Engineer: This site mixes hydrophobic side chains with acids, bases and amides across helices, strands and loops. How can an antibody cover the greasy parts while satisfying the polar ones? The target is a DprA winged helix domain-containing protein from Mycobacterium sp. 1245111.1.

Target: MAGSRRTGCAKQGEPMSTSANGDELGAQVLNLLQAKDQPLGSILRALAAQGVSRAVASNTIDTLIHQGRIVVTDQRRVQLVRNQPAEAAG

Starting antibody Fv: VH: EVQLVESGGGLVQPGGSLRLSCAASGFTFDIYVIHWVRQAPGKGLEWVASILALLGDTYYADSVKGRFTISADTSKNTAYLQMNSLRAEDTAVYYCARSSERGAILYWGQGTLVTVSS VL: DIQMTQSPSSLSASVGDRVTITCRASQSINNYLAWYQQKPGKAPKLLIYSASSLQSGVPSRFSGSRSGTDFTLTISSLQPEDFATYYCQQYNSAPSTFGQGTKVEIK

Predicted starting complex, target first:
Amino acid sequence: MAGSRRTGCAKQGEPMSTSANGDELGAQVLNLLQAKDQPLGSILRALAAQGVSRAVASNTIDTLIHQGRIVVTDQRRVQLVRNQPAEAAG
Amino acid sequence: EVQLVESGGGLVQPGGSLRLSCAASGFTFDIYVIHWVRQAPGKGLEWVASILALLGDTYYADSVKGRFTISADTSKNTAYLQMNSLRAEDTAVYYCARSSERGAILYWGQGTLVTVSS
Amino acid sequence: DIQMTQSPSSLSASVGDRVTITCRASQSINNYLAWYQQKPGKAPKLLIYSASSLQSGVPSRFSGSRSGTDFTLTISSLQPEDFATYYCQQYNSAPSTFGQGTKVEIK
């Protein structure tokens, strides 16, 4: 869904050279989650520390959620999606 | 159980406006993607719009940009589709739908019919 | 925009036949492709997500595969209840797009 560029009305891109490729930012978010899930705020702060605007960071996270690569839990933690099918019905 | 119930469909003249509602229950509303998907009579499925209320980002099909607005009221667990400047080609059953954690659409409402006709 | 070209538009088959439906994406969508079944008067039902993962509760006669931008839904042994229209959908990027559908008729 949200992996492609928006219709050109982008937020101010700063610093733009490291955030020019949304796939690279998505990979960075996935990398941050490899060892454990993270609070949403921690992911946003990590991207902000790299100079990624809040709008670009939001779009990056949204894209990964739309693609089903990450989820947000009821406790507002971001997790990698498991590749396994759901277990037997409860 | 996950439930999505659409309402607000009806007959409207070209150029008119209509607001659809999608009442959601059985899940934490703001952390899942909510979609509107429509199907014109005898035709295929067309994705219209989506929202993730947690982050507030919205996305639209080109055919509806500038005319339709998706929104959400998390306190009411309800998503909306405001449809302005309606055209005959907007005639369709409109489904509210929710993605699974794996991204594909898993849950669908029953649909609400919008007919745009003079 | 990513176009999803689905083929065939319709087909007729007998119970027990192997049925294959294809979708081609106009550009890379990685594995972010779903297959849906829709019967007349009903909302669509998810069959396959991530190109090849079977949704819980869906019979194992349904399977999906990917080769580059070509995606295939296979029904290994068609059953009377499989009469329906099938759609692919890419969810890699907005705007999300569906194929035009394949109507499967049971002889």

Analyst: All structures and binding outcomes here are computed, not measured. Numbering runs sequentially along each chain. Binder residues are marked heavy or light, and the rest belong to the target.

Engineer: Light Tyr32 lies against Gln67 and Arg69 and hydrogen-bonds to Arg69. Does leucine in its place help or hurt?

Analyst: It hurts badly in the prediction, leaving no reliable pose. Leucine probably cannot replace the flat ring against these long polar side chains, though the hydroxyl is lost too.

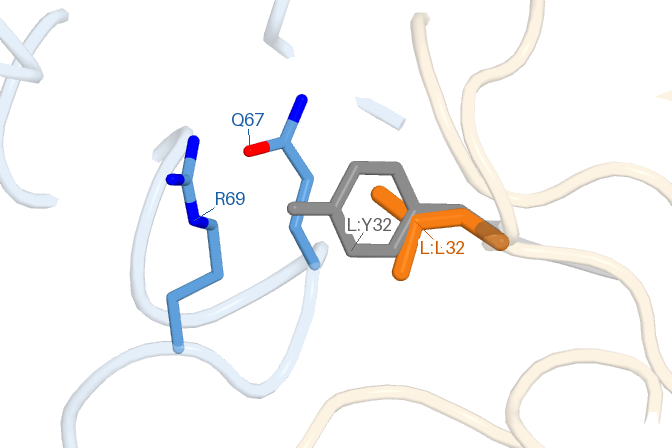
Leucine in place of light Tyr32, overlaid on the earlier pose near Gln67 and Arg69, with the old side chain gray, the new orange and the target's residues blue. Each close-up shows one of several predicted models, with close polar atoms joined by dashes; the text goes by what most predictions agree on, which may be fewer bonds.

Engineer: Heavy Arg102 touches Val81 and hydrogen-bonds to the backbone of Arg82, close to that residue's positive charge. With tyrosine there, is binding tighter or looser?

Analyst: Far looser, as modelled, with no dependable placement. Arginine's reach to the backbone may be worth more than relief from charge repulsion.

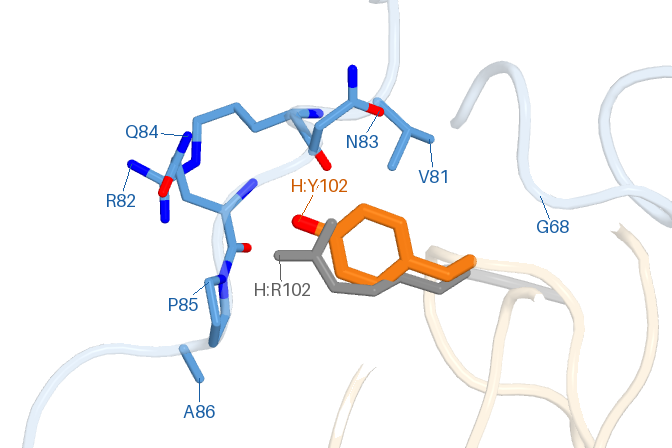
Tyrosine in place of heavy Arg102, overlaid on the earlier pose near Val81 and Arg82.

Engineer: Heavy Val33 rests on His66. Explain what arginine in its place does.

Analyst: It enhances predicted binding, and this variant becomes the working design. The pose shifts, and heavy Arg33 forms a salt bridge with Asp62 and hydrogen bonds to the Asp62 backbone and His66, while still packing on His66. The backbone of light Tyr91 also bonds to His66. A long, positive side chain seems to satisfy polar groups on this helix that valine cannot.

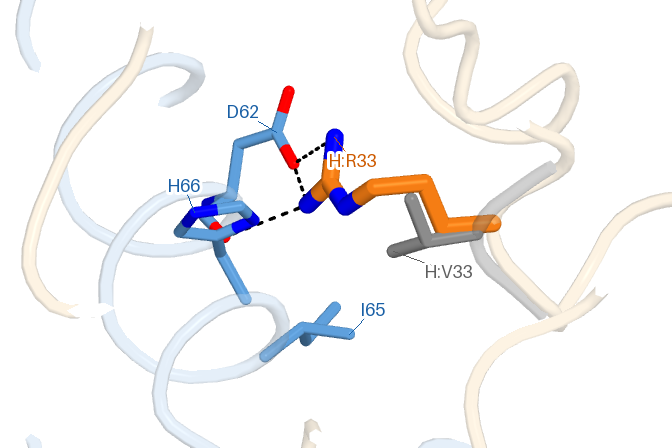
Arginine in place of heavy Val33, with Asp62, Ile65 and His66.

Engineer: Heavy Leu55 packs against Ile61 and Asp62. Does threonine help or hurt?

Analyst: It is predicted to hurt greatly, and no convincing complex emerges. A shorter, more polar side chain probably leaves Ile61 poorly covered.

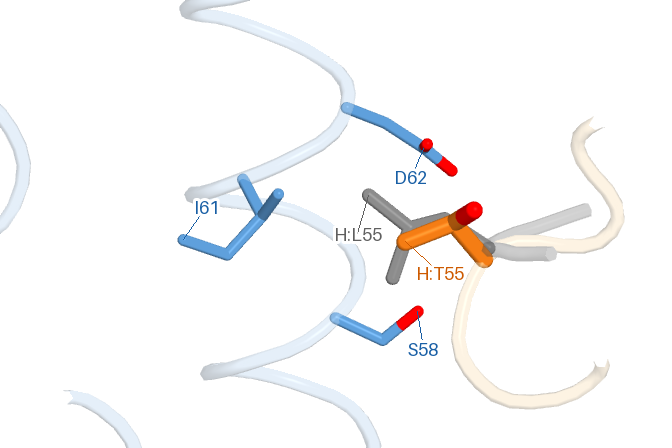
Threonine in place of heavy Leu55, with Ser58, Ile61 and Asp62.

Engineer: Heavy Gly103 just grazes Ile65, His66, Gln67 and Gly68. Is binding tighter or looser with tyrosine?

Analyst: Much looser, by the prediction, with the pose left uncertain. There may be no room for a side chain, or the loop may need glycine's backbone flexibility.

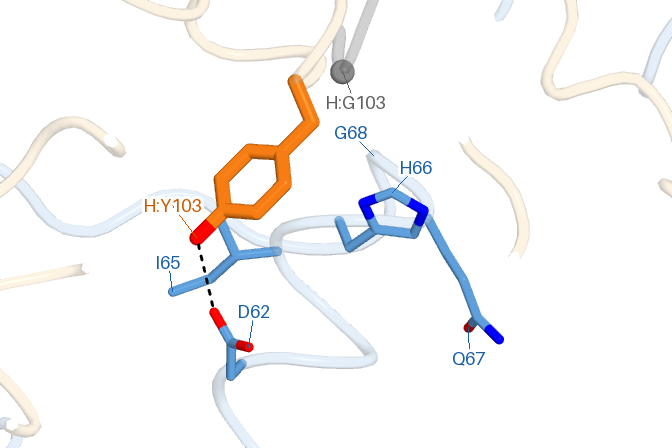
Tyrosine in place of heavy Gly103, with Ile65, His66, Gln67 and Gly68.

Engineer: Explain what serine does in place of heavy Leu55, the residue against Ile61 and Asp62.

Analyst: It severely impairs modelled binding and yields no trustworthy pose. Together with threonine, it suggests that this spot needs leucine's hydrophobic bulk.

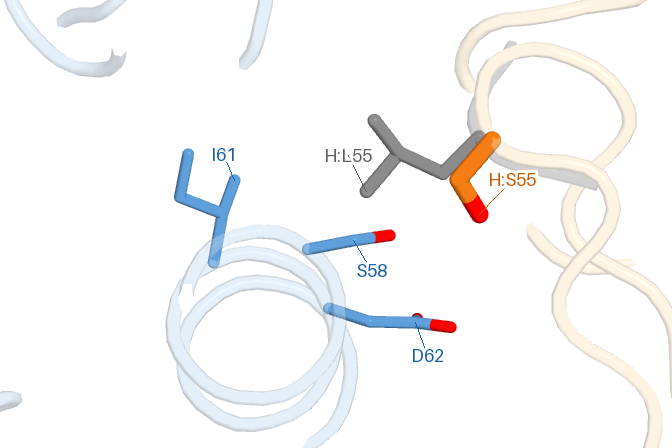
Serine in place of heavy Leu55, overlaid on the earlier pose near Ser58, Ile61 and Asp62.

Engineer: Light Ser93 only brushes His66. Does phenylalanine help or hurt?

Analyst: It hurts sharply in the prediction, and the antibody finds no settled position. So faint an original contact explains little, although a rigid, hydrophobic ring may fit poorly here.

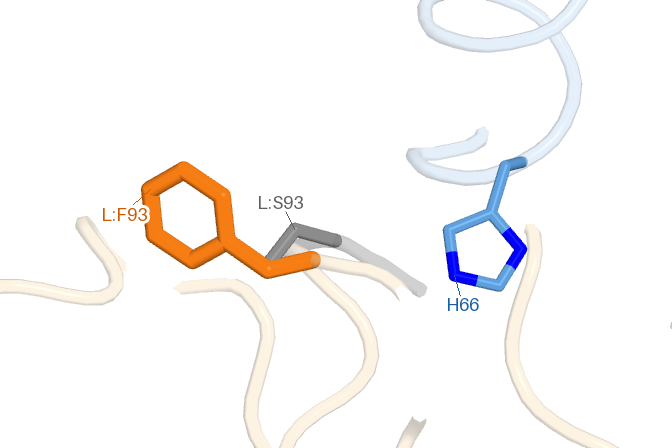
Phenylalanine in place of light Ser93, overlaid on the earlier pose near His66.

Engineer: Heavy Asp30 forms a salt bridge with Arg76. Does serine make binding tighter or looser?

Analyst: Far looser is the expectation, with no reliable pose. Serine is short and uncharged, so the likely cause is the loss of that charge pair.

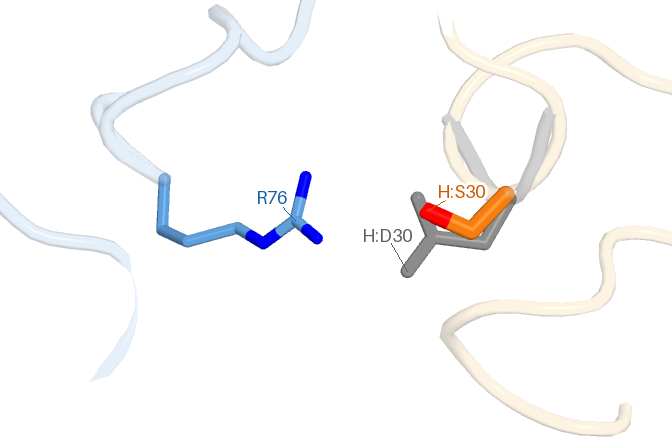
Serine in place of heavy Asp30, overlaid on the earlier pose near Arg76.

Engineer: Explain what serine does in place of heavy Gly103, which skims the stretch from Ile65 to Gly68.

Analyst: It greatly impairs predicted binding, leaving the placement in doubt. Since a small side chain fares as poorly as tyrosine, the position appears to need glycine itself.

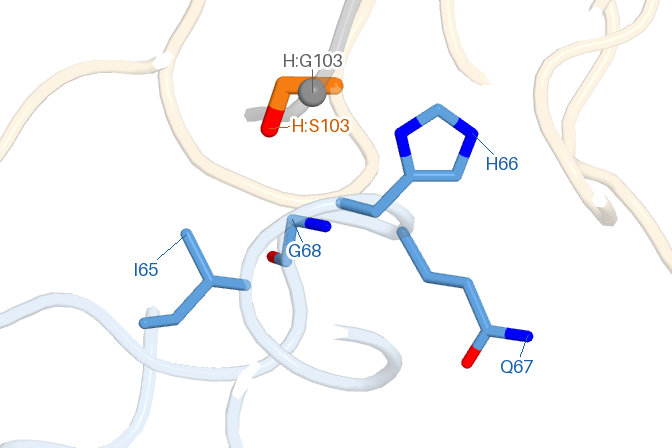
Serine in place of heavy Gly103, overlaid on the earlier pose near Ile65, His66, Gln67 and Gly68.

Engineer: Heavy Arg33 engages both Asp62 and His66. Does tyrosine help or hurt?

Analyst: It hurts a great deal, as computed, and no credible pose remains. Tyrosine cannot form the salt bridge, and its stiff ring may not fit where valine and flexible arginine both do.

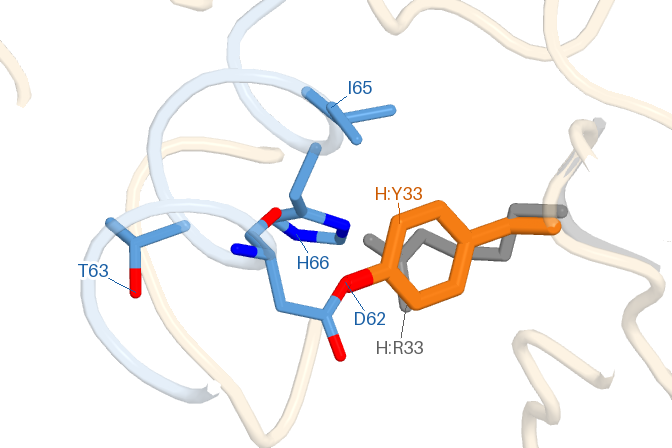
Tyrosine in place of heavy Arg33, with Asp62, Ile65 and His66.

Engineer: Heavy Glu101 lies against Val71. With arginine there, is binding tighter or looser?

Analyst: Tighter, the prediction says, so the mutation joins the working design. Heavy Arg101 still packs on Val71. The pose shifts, heavy Leu52 loses its contact with Asp62, and heavy Tyr59 loses its hydrogen bond to Asn59. These contacts do not explain the gain.

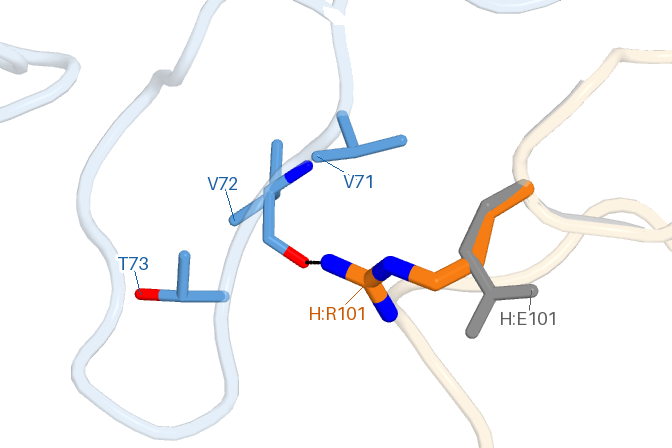
Arginine in place of heavy Glu101, with the old binder overlaid on the new pose near Val71, Val72 and Thr73.

Engineer: Light Ser93 now grazes Met16, Thr18 and His66. Explain what arginine does there.

Analyst: It leaves predicted binding about unchanged, so serine stays. The arginine packs on Thr18, but heavy Arg33 loses its hydrogen bond to His66, and the two effects may cancel. Length alone seems not to be phenylalanine's problem, though that mutation belongs to an earlier design.

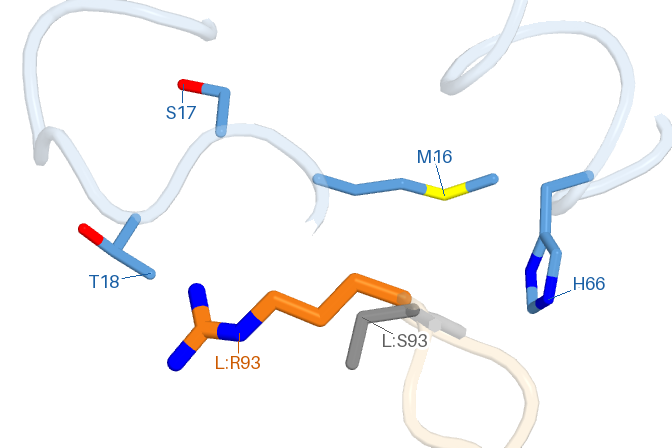
Arginine in place of light Ser93, with Met16, Thr18 and His66.

Engineer: Heavy Asp57 hydrogen-bonds to Ser58 and sits near the like charge of Asp62. Does phenylalanine help or hurt?

Analyst: It helps in the prediction and is carried into the working design. The ring packs against Ser58, Asn59 and Asp62, while heavy Tyr59 trades its packing on Asp62 for Pro15. Removing the repulsion and covering the helix surface probably outweigh the lost hydrogen bond.

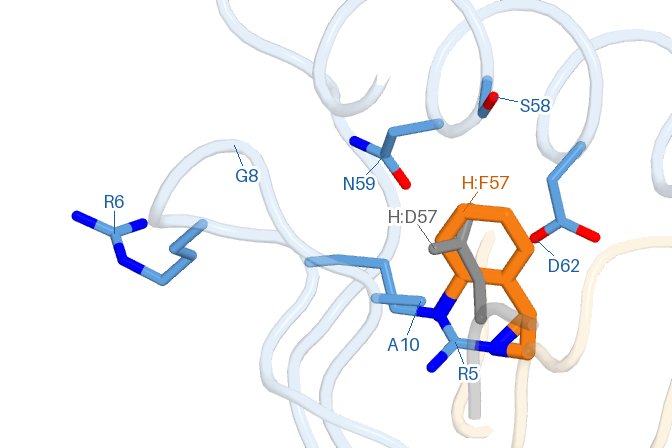
Phenylalanine in place of heavy Asp57, with Ser58, Asn59 and Asp62.

Engineer: Heavy Ser100 has no consistent contact with the target. Is binding tighter or looser with threonine?

Analyst: Looser, as modelled, so serine is kept. Threonine touches Glu87, which does not account for the decline. Its branched side chain might disturb the loop.

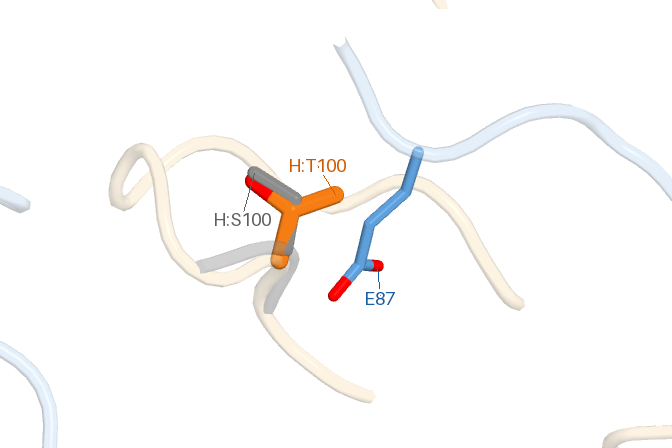
Threonine in place of heavy Ser100, with Glu87.

Engineer: Explain what phenylalanine does in place of light Tyr32, which packs on Gln67 and Arg69 and hydrogen-bonds to the latter.

Analyst: Expected binding stays about the same, and tyrosine remains. Phenylalanine keeps the packing on both residues without the hydrogen bond. Set beside leucine's result in the starting design, this suggests the ring matters more than the hydroxyl.

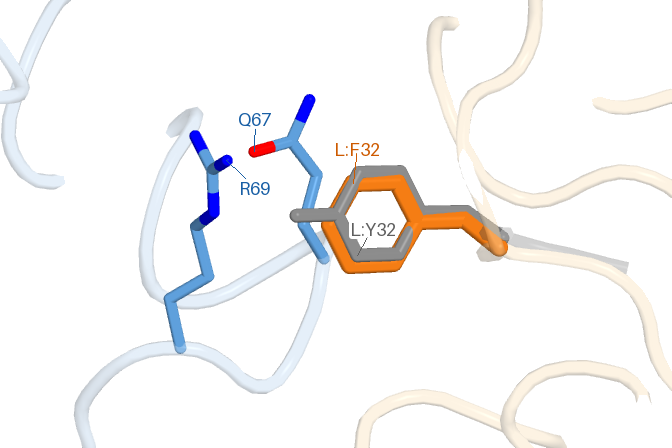
Phenylalanine in place of light Tyr32, with Gln67 and Arg69.

Engineer: Heavy Gly56 makes no lasting contact with the target. Does serine help or hurt?

Analyst: Neither, by the prediction, so glycine stays. Serine hydrogen-bonds to Arg6, but a bond near the target's possibly mobile N-terminus may be worth little.

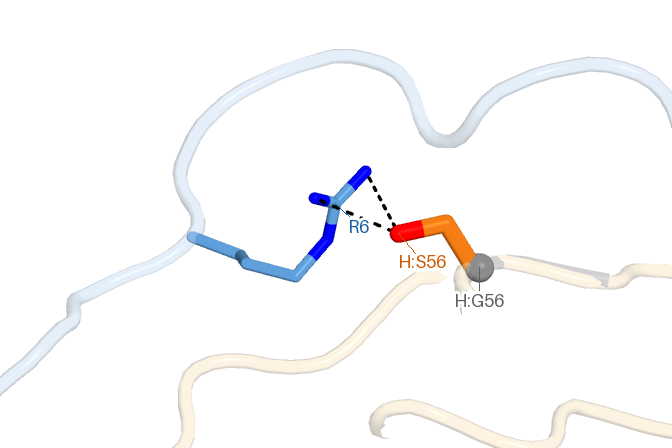
Serine in place of heavy Gly56, with the old binder overlaid on the new pose near Arg6.

Engineer: Which design comes out best overall?

Analyst: The one with arginine in place of heavy Val33, arginine in place of heavy Glu101 and phenylalanine in place of heavy Asp57. It is predicted to bind far better than the start, with a confidently modelled interface.

Final design: VH: EVQLVESGGGLVQPGGSLRLSCAASGFTFDIYRIHWVRQAPGKGLEWVASILALLGFTYYADSVKGRFTISADTSKNTAYLQMNSLRAEDTAVYYCARSSRRGAILYWGQGTLVTVSS VL: DIQMTQSPSSLSASVGDRVTITCRASQSINNYLAWYQQKPGKAPKLLIYSASSLQSGVPSRFSGSRSGTDFTLTISSLQPEDFATYYCQQYNSAPSTFGQGTKVEIK

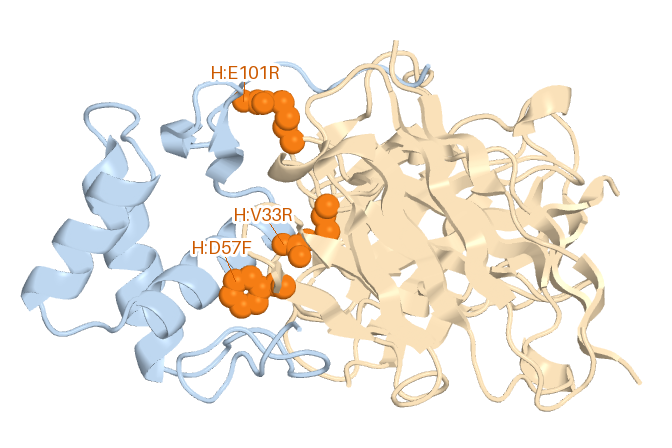
The whole final complex, with the target pale blue, the binder pale orange and the side chains that differ from the start as orange spheres.

Engineer: What does this target want from a binder?

Analyst: Along the helix from Ser58 to Gln67, the predictions favor arginine at heavy 33 for Asp62 and His66, leucine at heavy 55 over Ile61, and phenylalanine rather than an acid at heavy 57. They also favor glycine at heavy 103 and an aromatic ring at light 32 against Gln67 and Arg69.

Beyond the helix, they favor aspartate at heavy 30 opposite Arg76, arginine at heavy 102 reaching the backbone of Arg82 and Gln84, and arginine at heavy 101, which in the final model lies on Val71 and hydrogen-bonds to Gln79.

They argue against small polar residues at heavy 30 or 55, tyrosine at heavy 33 or 102, a side chain at heavy 103, threonine at heavy 100, leucine at light 32 and phenylalanine at light 93. Extra contacts with Arg6 or Thr18 bring no predicted gain, so the priority is matching charge and shape on the helix and neighboring strands.